The target is a DsbA family protein from Streptomyces, or possibly one domain of it.

Target sequence: MSDTDTTAPVVLDVWCELQCTDCRTALDDLRALRARFGERLEIRLRHFPLEKHKHSYAAAQAAEEAAEQGQGWPYAEAVLARAEELEKRGEPLLTEVAAGLGLDAEEIDTALIDGRHMLVVDADQAEGKAIGVTGTPTYVIGGERLDGGKSQEGLRERVEEIAERLLAG

Starting minibinder: SREEVERALEADAEELIELLRKVKRAEAESGGSEEYKAEAKRIRYLIYANFGKYRDAFPKKEYRELVRRYKKEMEEI

Here is the predicted structure of the unmutated complex.
Amino acid sequence: MSDTDTTAPVVLDVWCELQCTDCRTALDDLRALRARFGERLEIRLRHFPLEKHKHSYAAAQAAEEAAEQGQGWPYAEAVLARAEELEKRGEPLLTEVAAGLGLDAEEIDTALIDGRHMLVVDADQAEGKAIGVTGTPTYVIGGERLDGGKSQEGLRERVEEIAERLLAG
Amino acid sequence: SREEVERALEADAEELIELLRKVKRAEAESGGSEEYKAEAKRIRYLIYANFGKYRDAFPKKEYRELVRRYKKEMEEI
Repeated sequence: MSDTDTTAPVVLDVWCELQCTDCRTALDDLRALRARFGERLEIRLRHFPLEKHKHSYAAAQAAEEAAEQGQGWPYAEAVLARAEELEKRGEPLLTEVAAGLGLDAEEIDTALIDGRHMLVVDADQAEGKAIGVTGTPTYVIGGERLDGGKSQEGLRERVEEIAERLLAG
Repeated sequence: SREEVERALEADAEELIELLRKVKRAEAESGGSEEYKAEAKRIRYLIYANFGKYRDAFPKKEYRELVRRYKKEMEEI
């Protein structure tokens, strides 16, 4: 039995909203984690839209539709990279990002209109609140919650430490 | 036919929107009861799910225009 055939990945949940510049800063750490662990670490985007960020709810729904099209994280990362534009331009930016990635941008727009992803976004937010998420980014791995909203120093190393422990068994 | 599908969508949406209006009135009369707020939220999800039943029955542009009208009506409640 090989590890690649039967071993479920360690899950890192990242509670995030797509106008958050701290979440954008965290992308470097997430890339490093992907590079180090590959498929043995599954990094999941968990939505935590903030009312103070006018477009974060729409961005979360768009990211879910992008995930349905197979590019959830690439989409979320592209939106985060342009968070200041999102603040100014709103939903037109969301469809523009989708088009730039070769996604079906018309379906992104349709998903924003018909609310198909509202339940998933609201469920993520409710779960985040229930486990004590108060800001973004917040990491959850191995049952441990790591708050990145005030400082991200040392968080990647702590995630690595937990992931290695879980992978060792 | 498209006309039959459109009529079915409108009938389903109107029924759920009327239920939403009743629950929102009860919420207001209760001074903002969390139970009524939760019920209103569930009904809004059902209305959005209802749109999904018909998504592939229309050209995408026409579908979006139809859903926008109902979305605006819901926001006014």

Every structure and outcome here comes from a prediction model, and none has been measured in an assay.

## Trial 1

With F51Q, Y63F and R64K, computed binding falls far below that of the starting design. The model cannot place this variant reliably, so only the old contacts offer clues. F51, on binder helix 2, lies against target D114. On helix 3, Y63 hydrogen-bonds to the same aspartate, and R64 forms salt bridges with target E106 and D109. Phenylalanine lacks tyrosine's hydroxyl and lysine offers fewer hydrogen bonds than arginine, but any of the three edits could be responsible.

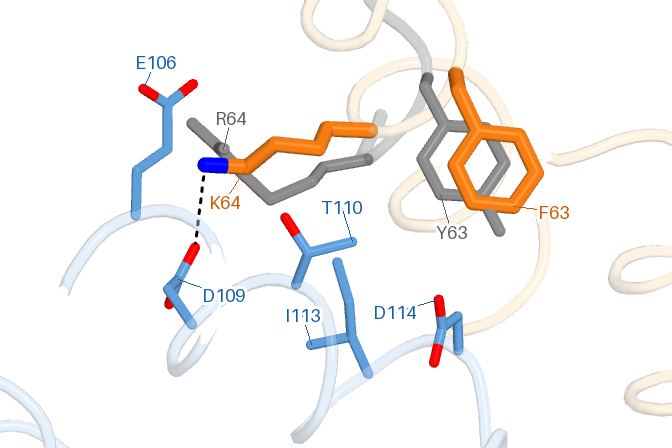
R64K and Y63F near target E106, D109 and D114, with old side chains gray, new ones orange and target residues blue. In every panel, a dashed line is a polar contact in that particular model; some don't hold up in repeat predictions, and the text doesn't count them.

## Trial 2

K60R, Y63I and R64M, all on helix 3, make the binder far less likely to bind, by the model. No dependable pose emerges. Arginine keeps the charge that K60 uses to pair with target D104 and E107. Methionine, however, cannot form R64's salt bridges, nor isoleucine Y63's hydrogen bond, so those two edits are the likelier culprits.

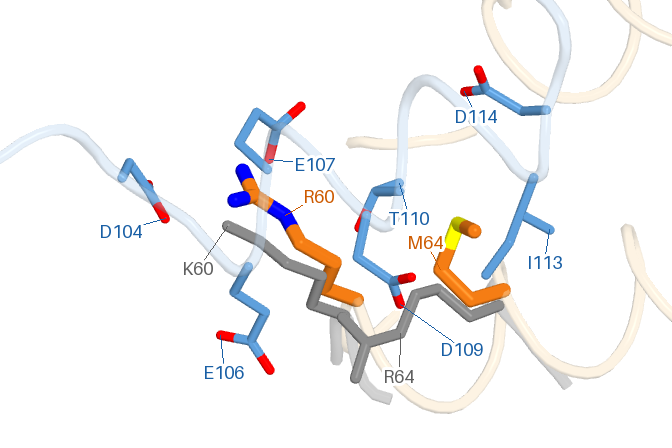
R64M and K60R, laid onto the earlier pose, near target D104, E106, E107 and D109.

## Trial 3

The variant carrying K41R, R64N and V67K scores far below the starting design, and its placement is uncertain. K41, on helix 2, only grazes target D122. R64N removes a positive charge facing acidic residues, while V67K puts one where valine rests against target I113 and D114. Either could plausibly unsettle helix 3.

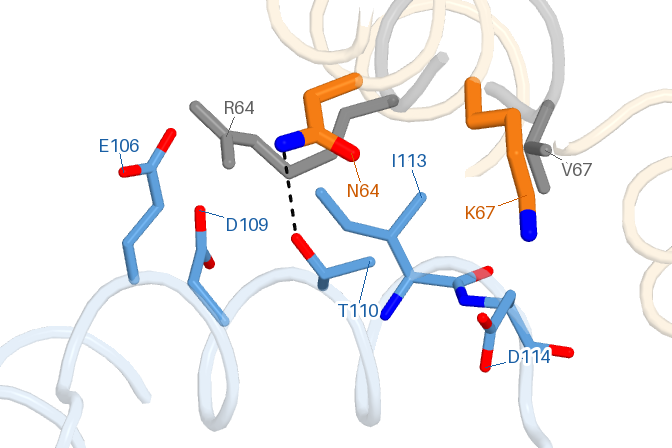
R64N and V67K near target E106, D109, I113 and D114.

## Trial 4

Y63E alone sends computed binding sharply down. The model finds no convincing arrangement for the pair. Tyrosine packs against target T110 and D114 and hydrogen-bonds to the latter. Glutamate gives up the ring and brings a negative charge toward an aspartate, so lost packing and repulsion probably both contribute.

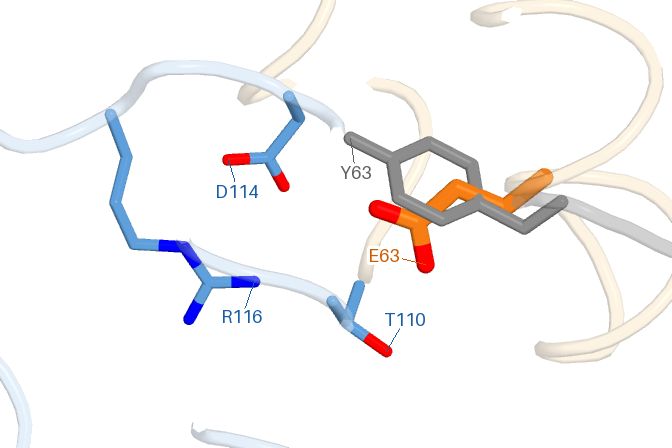
Y63E near target T110, D114 and R116.

## Trial 5

Y48P, A49G and R68K leave the binder less likely to bind, by the model. The pose is again unresolved. Y48 covers target D114, G115 and M118, A49 has no lasting contact, and R68 pairs with target D109. Proline breaks backbone hydrogen bonding and glycine adds flexibility, so together they may destabilize helix 2.

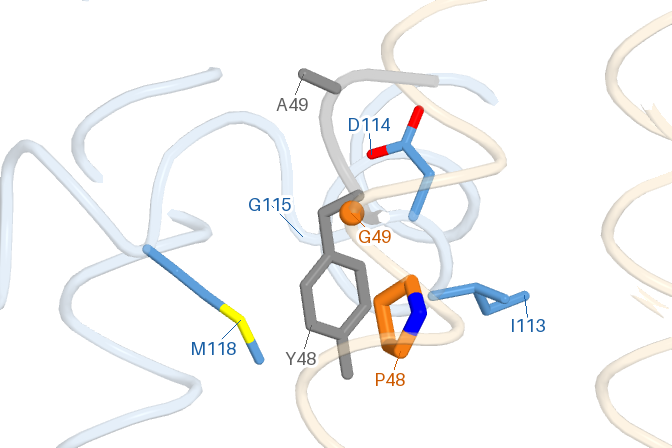
Y48P and A49G near target D114, G115 and M118.

## Trial 6

V67M raises computed binding and becomes the best design so far. Valine, on helix 3, touches target I113 and D114, whereas methionine touches only D114, so the contacts do not explain the gain. Methionine's flexibility, or its greater preference for helices, may help.

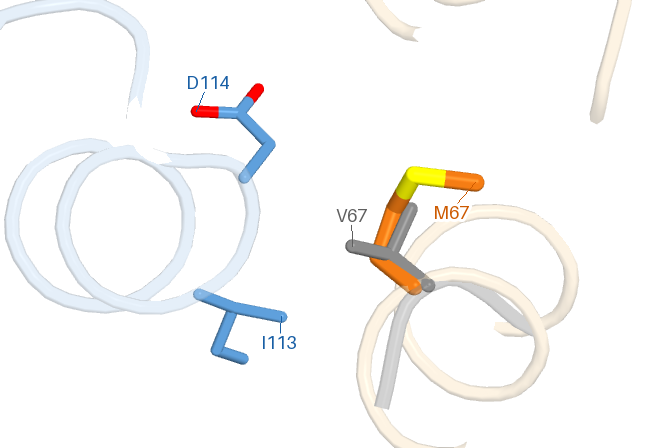
V67M near target I113 and D114.

## Trial 7

Y45A, R55Y and R68G together score below the best design so far. On helix 2, alanine keeps Y45's contact with target L119 but loses M118 and the hydrogen bond to D122. R55Y trades a salt bridge with target D114 for a hydrogen bond to E107. R68G gives up its salt bridge with target D109 and scarcely reaches I113. A new hydrogen bond from binder K41 to target Q125 apparently cannot offset these losses.

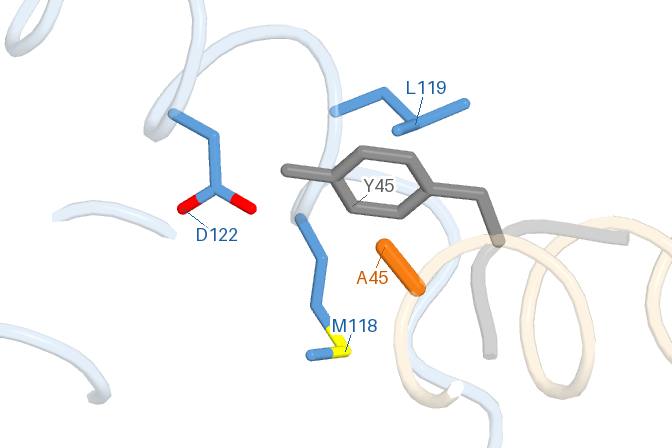
Y45A near target M118, L119 and D122.

## Trial 8

Computed binding goes down with Y45R and K60R. Yet the new contacts look attractive: R45 pairs with target D122 and hydrogen-bonds to Y57, and R60 adds target D104 to its partners E106 and E107. Position 45 does lose its packing on target L119, and binder K71 loses a hydrogen bond to the backbone of target L112. Extra salt bridges may be a poor exchange for hydrophobic packing, since exposed charges are already well satisfied by water.

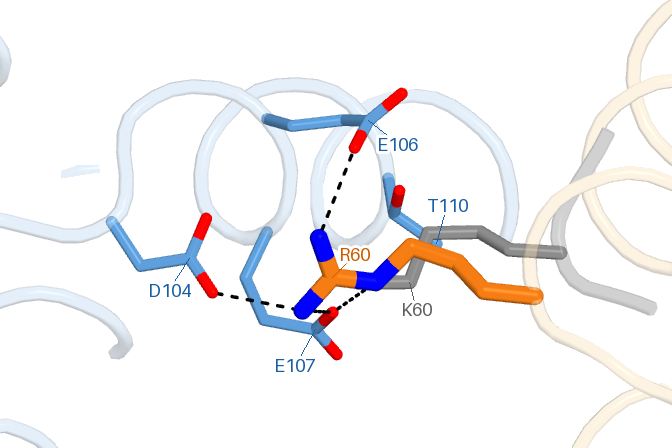
K60R near target D104, E106 and E107.

## Trial 9

By the model, a binder with Y48W, K60F and M67Q is much less likely to bind than the best design so far. It has no trustworthy pose. Tryptophan may crowd the target surface around G115, phenylalanine cannot keep K60's salt bridges, and glutamine makes position 67 polar. Their effects cannot be separated.

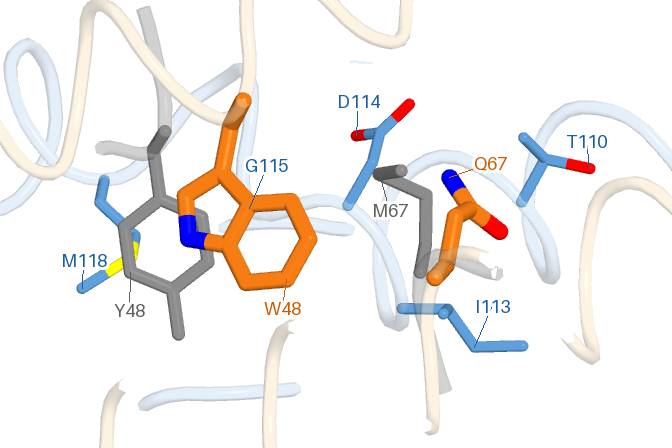
Y48W and M67Q near target I113, D114, G115 and M118.

## Trial 10

R55K, Y63L and K71R bring a steep drop in computed binding. The model cannot settle on a complex. The edits at 55 and 71, which contact target D114 and the L112 backbone respectively, preserve charge. Leucine at 63 cannot hydrogen-bond to D114, making it a natural suspect, especially since every variant lacking this tyrosine has fared badly.

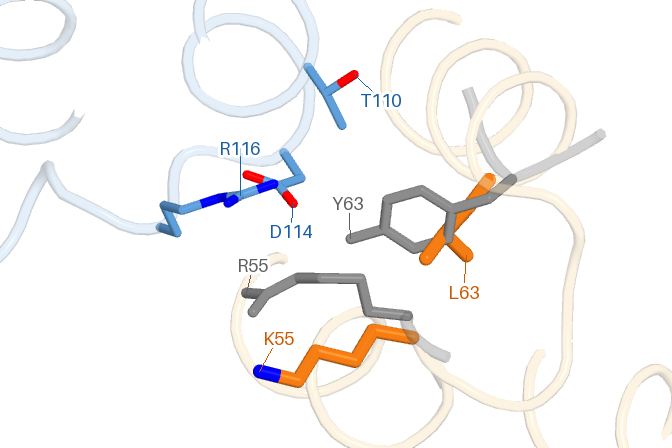
R55K and Y63L, laid onto the earlier pose, near target T110, D114 and R116.

## Trial 11

I43V, Y48V and M74L score above the best design so far, and all three are carried forward with M67. Positions 43 and 74 make no persistent target contact, before or after. Valine at 48 touches target G115 and R116, where tyrosine spans D114, G115 and M118. Binder R44 now reaches target M118, and F51 regains D114. A smaller residue may let helix 2 sit more snugly, although the other two edits could act through the binder's fold.

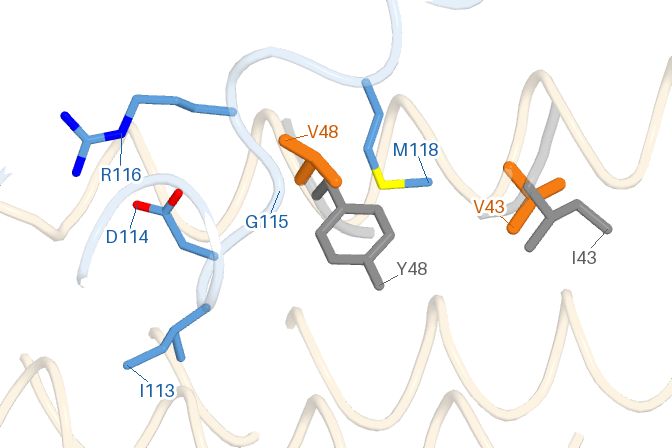
Y48V and I43V near target G115, R116 and M118.

## Trial 12

Computed binding goes up with R44Q and R68K, giving a new best design so far. Glutamine, on helix 2, keeps arginine's packing against target M118. K68 leaves target D109 and I113 to pair with E106. Binder K41 gains a hydrogen bond to target Y57 and a salt bridge with D122, and R64 reaches target D104, while Y45, V48 and K60 each shed some packing. The benefit may lie in this wider rearrangement, and neither edit can be credited alone.

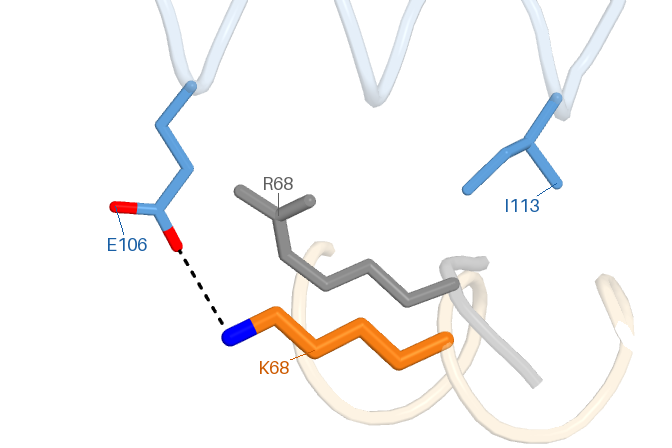
R68K near target E106 and I113, with the old binder laid onto the new pose.

## Trial 13

Q44Y and Y45I make binding far less likely, by the model. Both positions keep their packing partners, target M118 and L119 respectively. However, isoleucine cannot make Y45's hydrogen bond to target D122, and binder K41 loses its bond to target Y57. This suggests that hydrophobic contact alone is insufficient here, though the bulkier Y44 may also interfere.

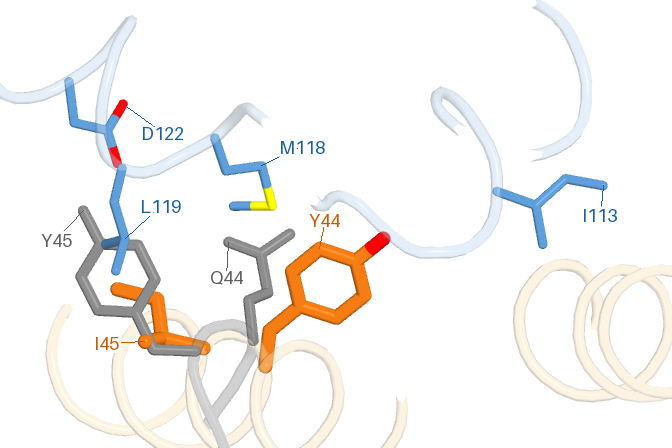
Y45I and Q44Y near target M118, L119 and D122.

## Trial 14

V48I scores far below the best design so far. Isoleucine still touches target G115, but three neighbors on helix 2 lose contacts: K41 with target Y57, Q44 with M118 and F51 with D114. Helix 3 gains contacts with target D109 and I113, seemingly to little benefit. One extra carbon may nudge helix 2 out of position. Size cannot be the whole story, since the larger tyrosine is accommodated in earlier designs.

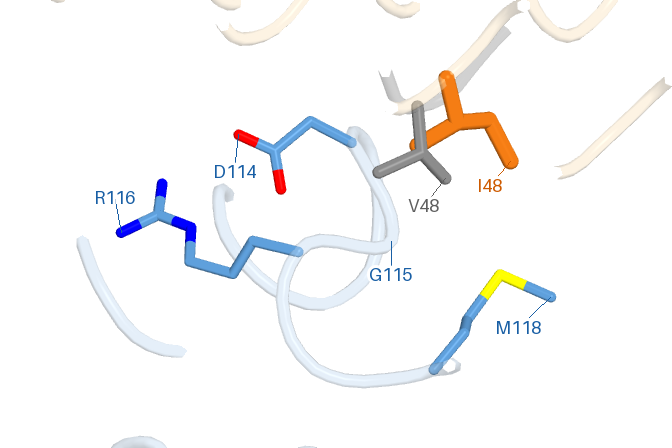
V48I near target D114, G115 and M118.

## Trial 15

E14N, K22R and A26K leave computed binding about the same, and they are not kept. All three lie on helix 1, with no regular target contact before or after, which probably explains why even changes in charge matter little.

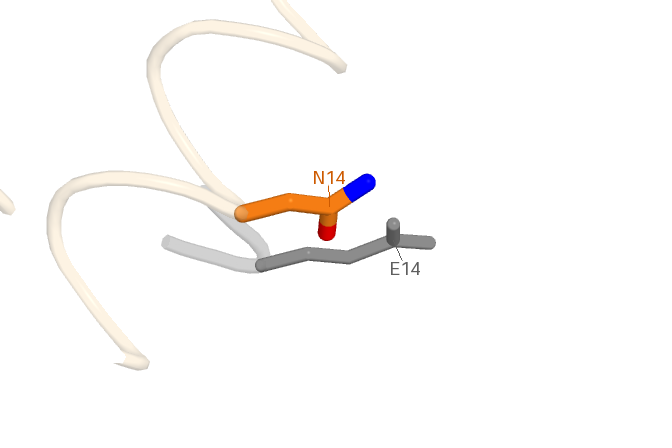
E14N, with no target residue close enough to be drawn.

## Trial 16

With N50V, F58M and Y70F, the variant scores roughly level with the best design so far, which stays in place. These positions lie on helix 2, the following loop and helix 3. Neither the old nor the new side chains steadily engage the target, consistent with the lack of effect.

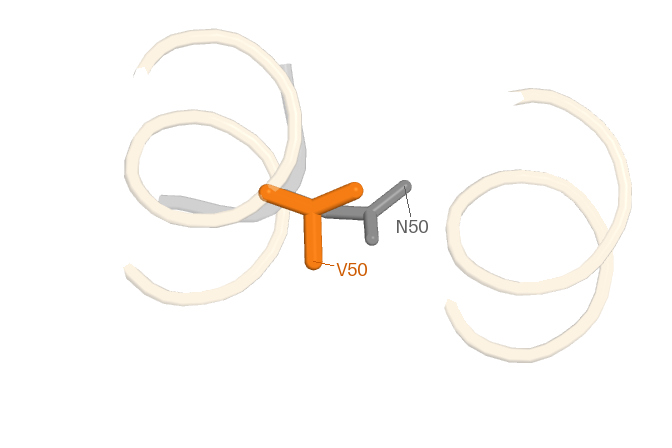
N50V, with no target residue near enough to be shown.

## What this target wants

The overall best is the design from trial 12, carrying I43V, R44Q, Y48V, V67M, R68K and M74L. It scores far above the start, and its interface is predicted with confidence.

Final sequence: SREEVERALEADAEELIELLRKVKRAEAESGGSEEYKAEAKRVQYLIVANFGKYRDAFPKKEYRELMKRYKKELEEI

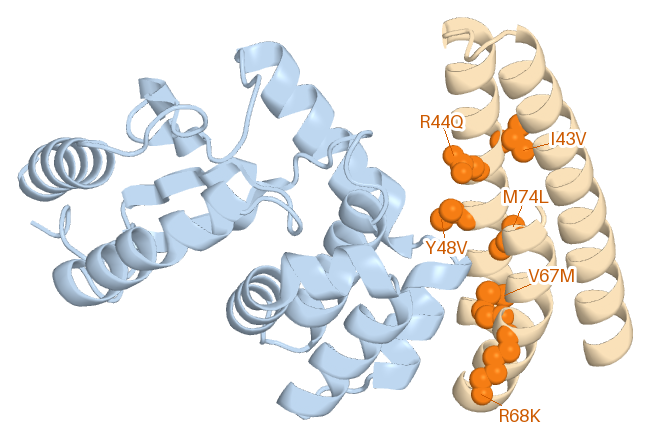
The final complex, with the target pale blue, the binder pale orange and side chains that differ from the start as orange spheres.

The predictions favor an interface built on binder helices 2 and 3, centered on target D114. Binder Y63 hydrogen-bonds to this aspartate, R55 pairs with its charge, and F51 and M67 pack against it. Tyrosine at 63 is well supported, and the flexible, nonpolar methionine beats valine at 67.

Along helix 3, the model favors positive side chains facing the target's acidic patch: R64 meets D104, E106 and E107, K68 meets E106, and K71 meets D109. On helix 2, it favors tyrosine at 45, packing on target L119 while hydrogen-bonding to D122, supported by K41 and Q44. Valine suits position 48, opposite target G115.

The clearest things to avoid, by these predictions, are glutamate at 63 and isoleucine at 48. Evidence from combined edits also argues against replacing Y45 or R64, making position 67 polar, or putting helix breakers in helix 2.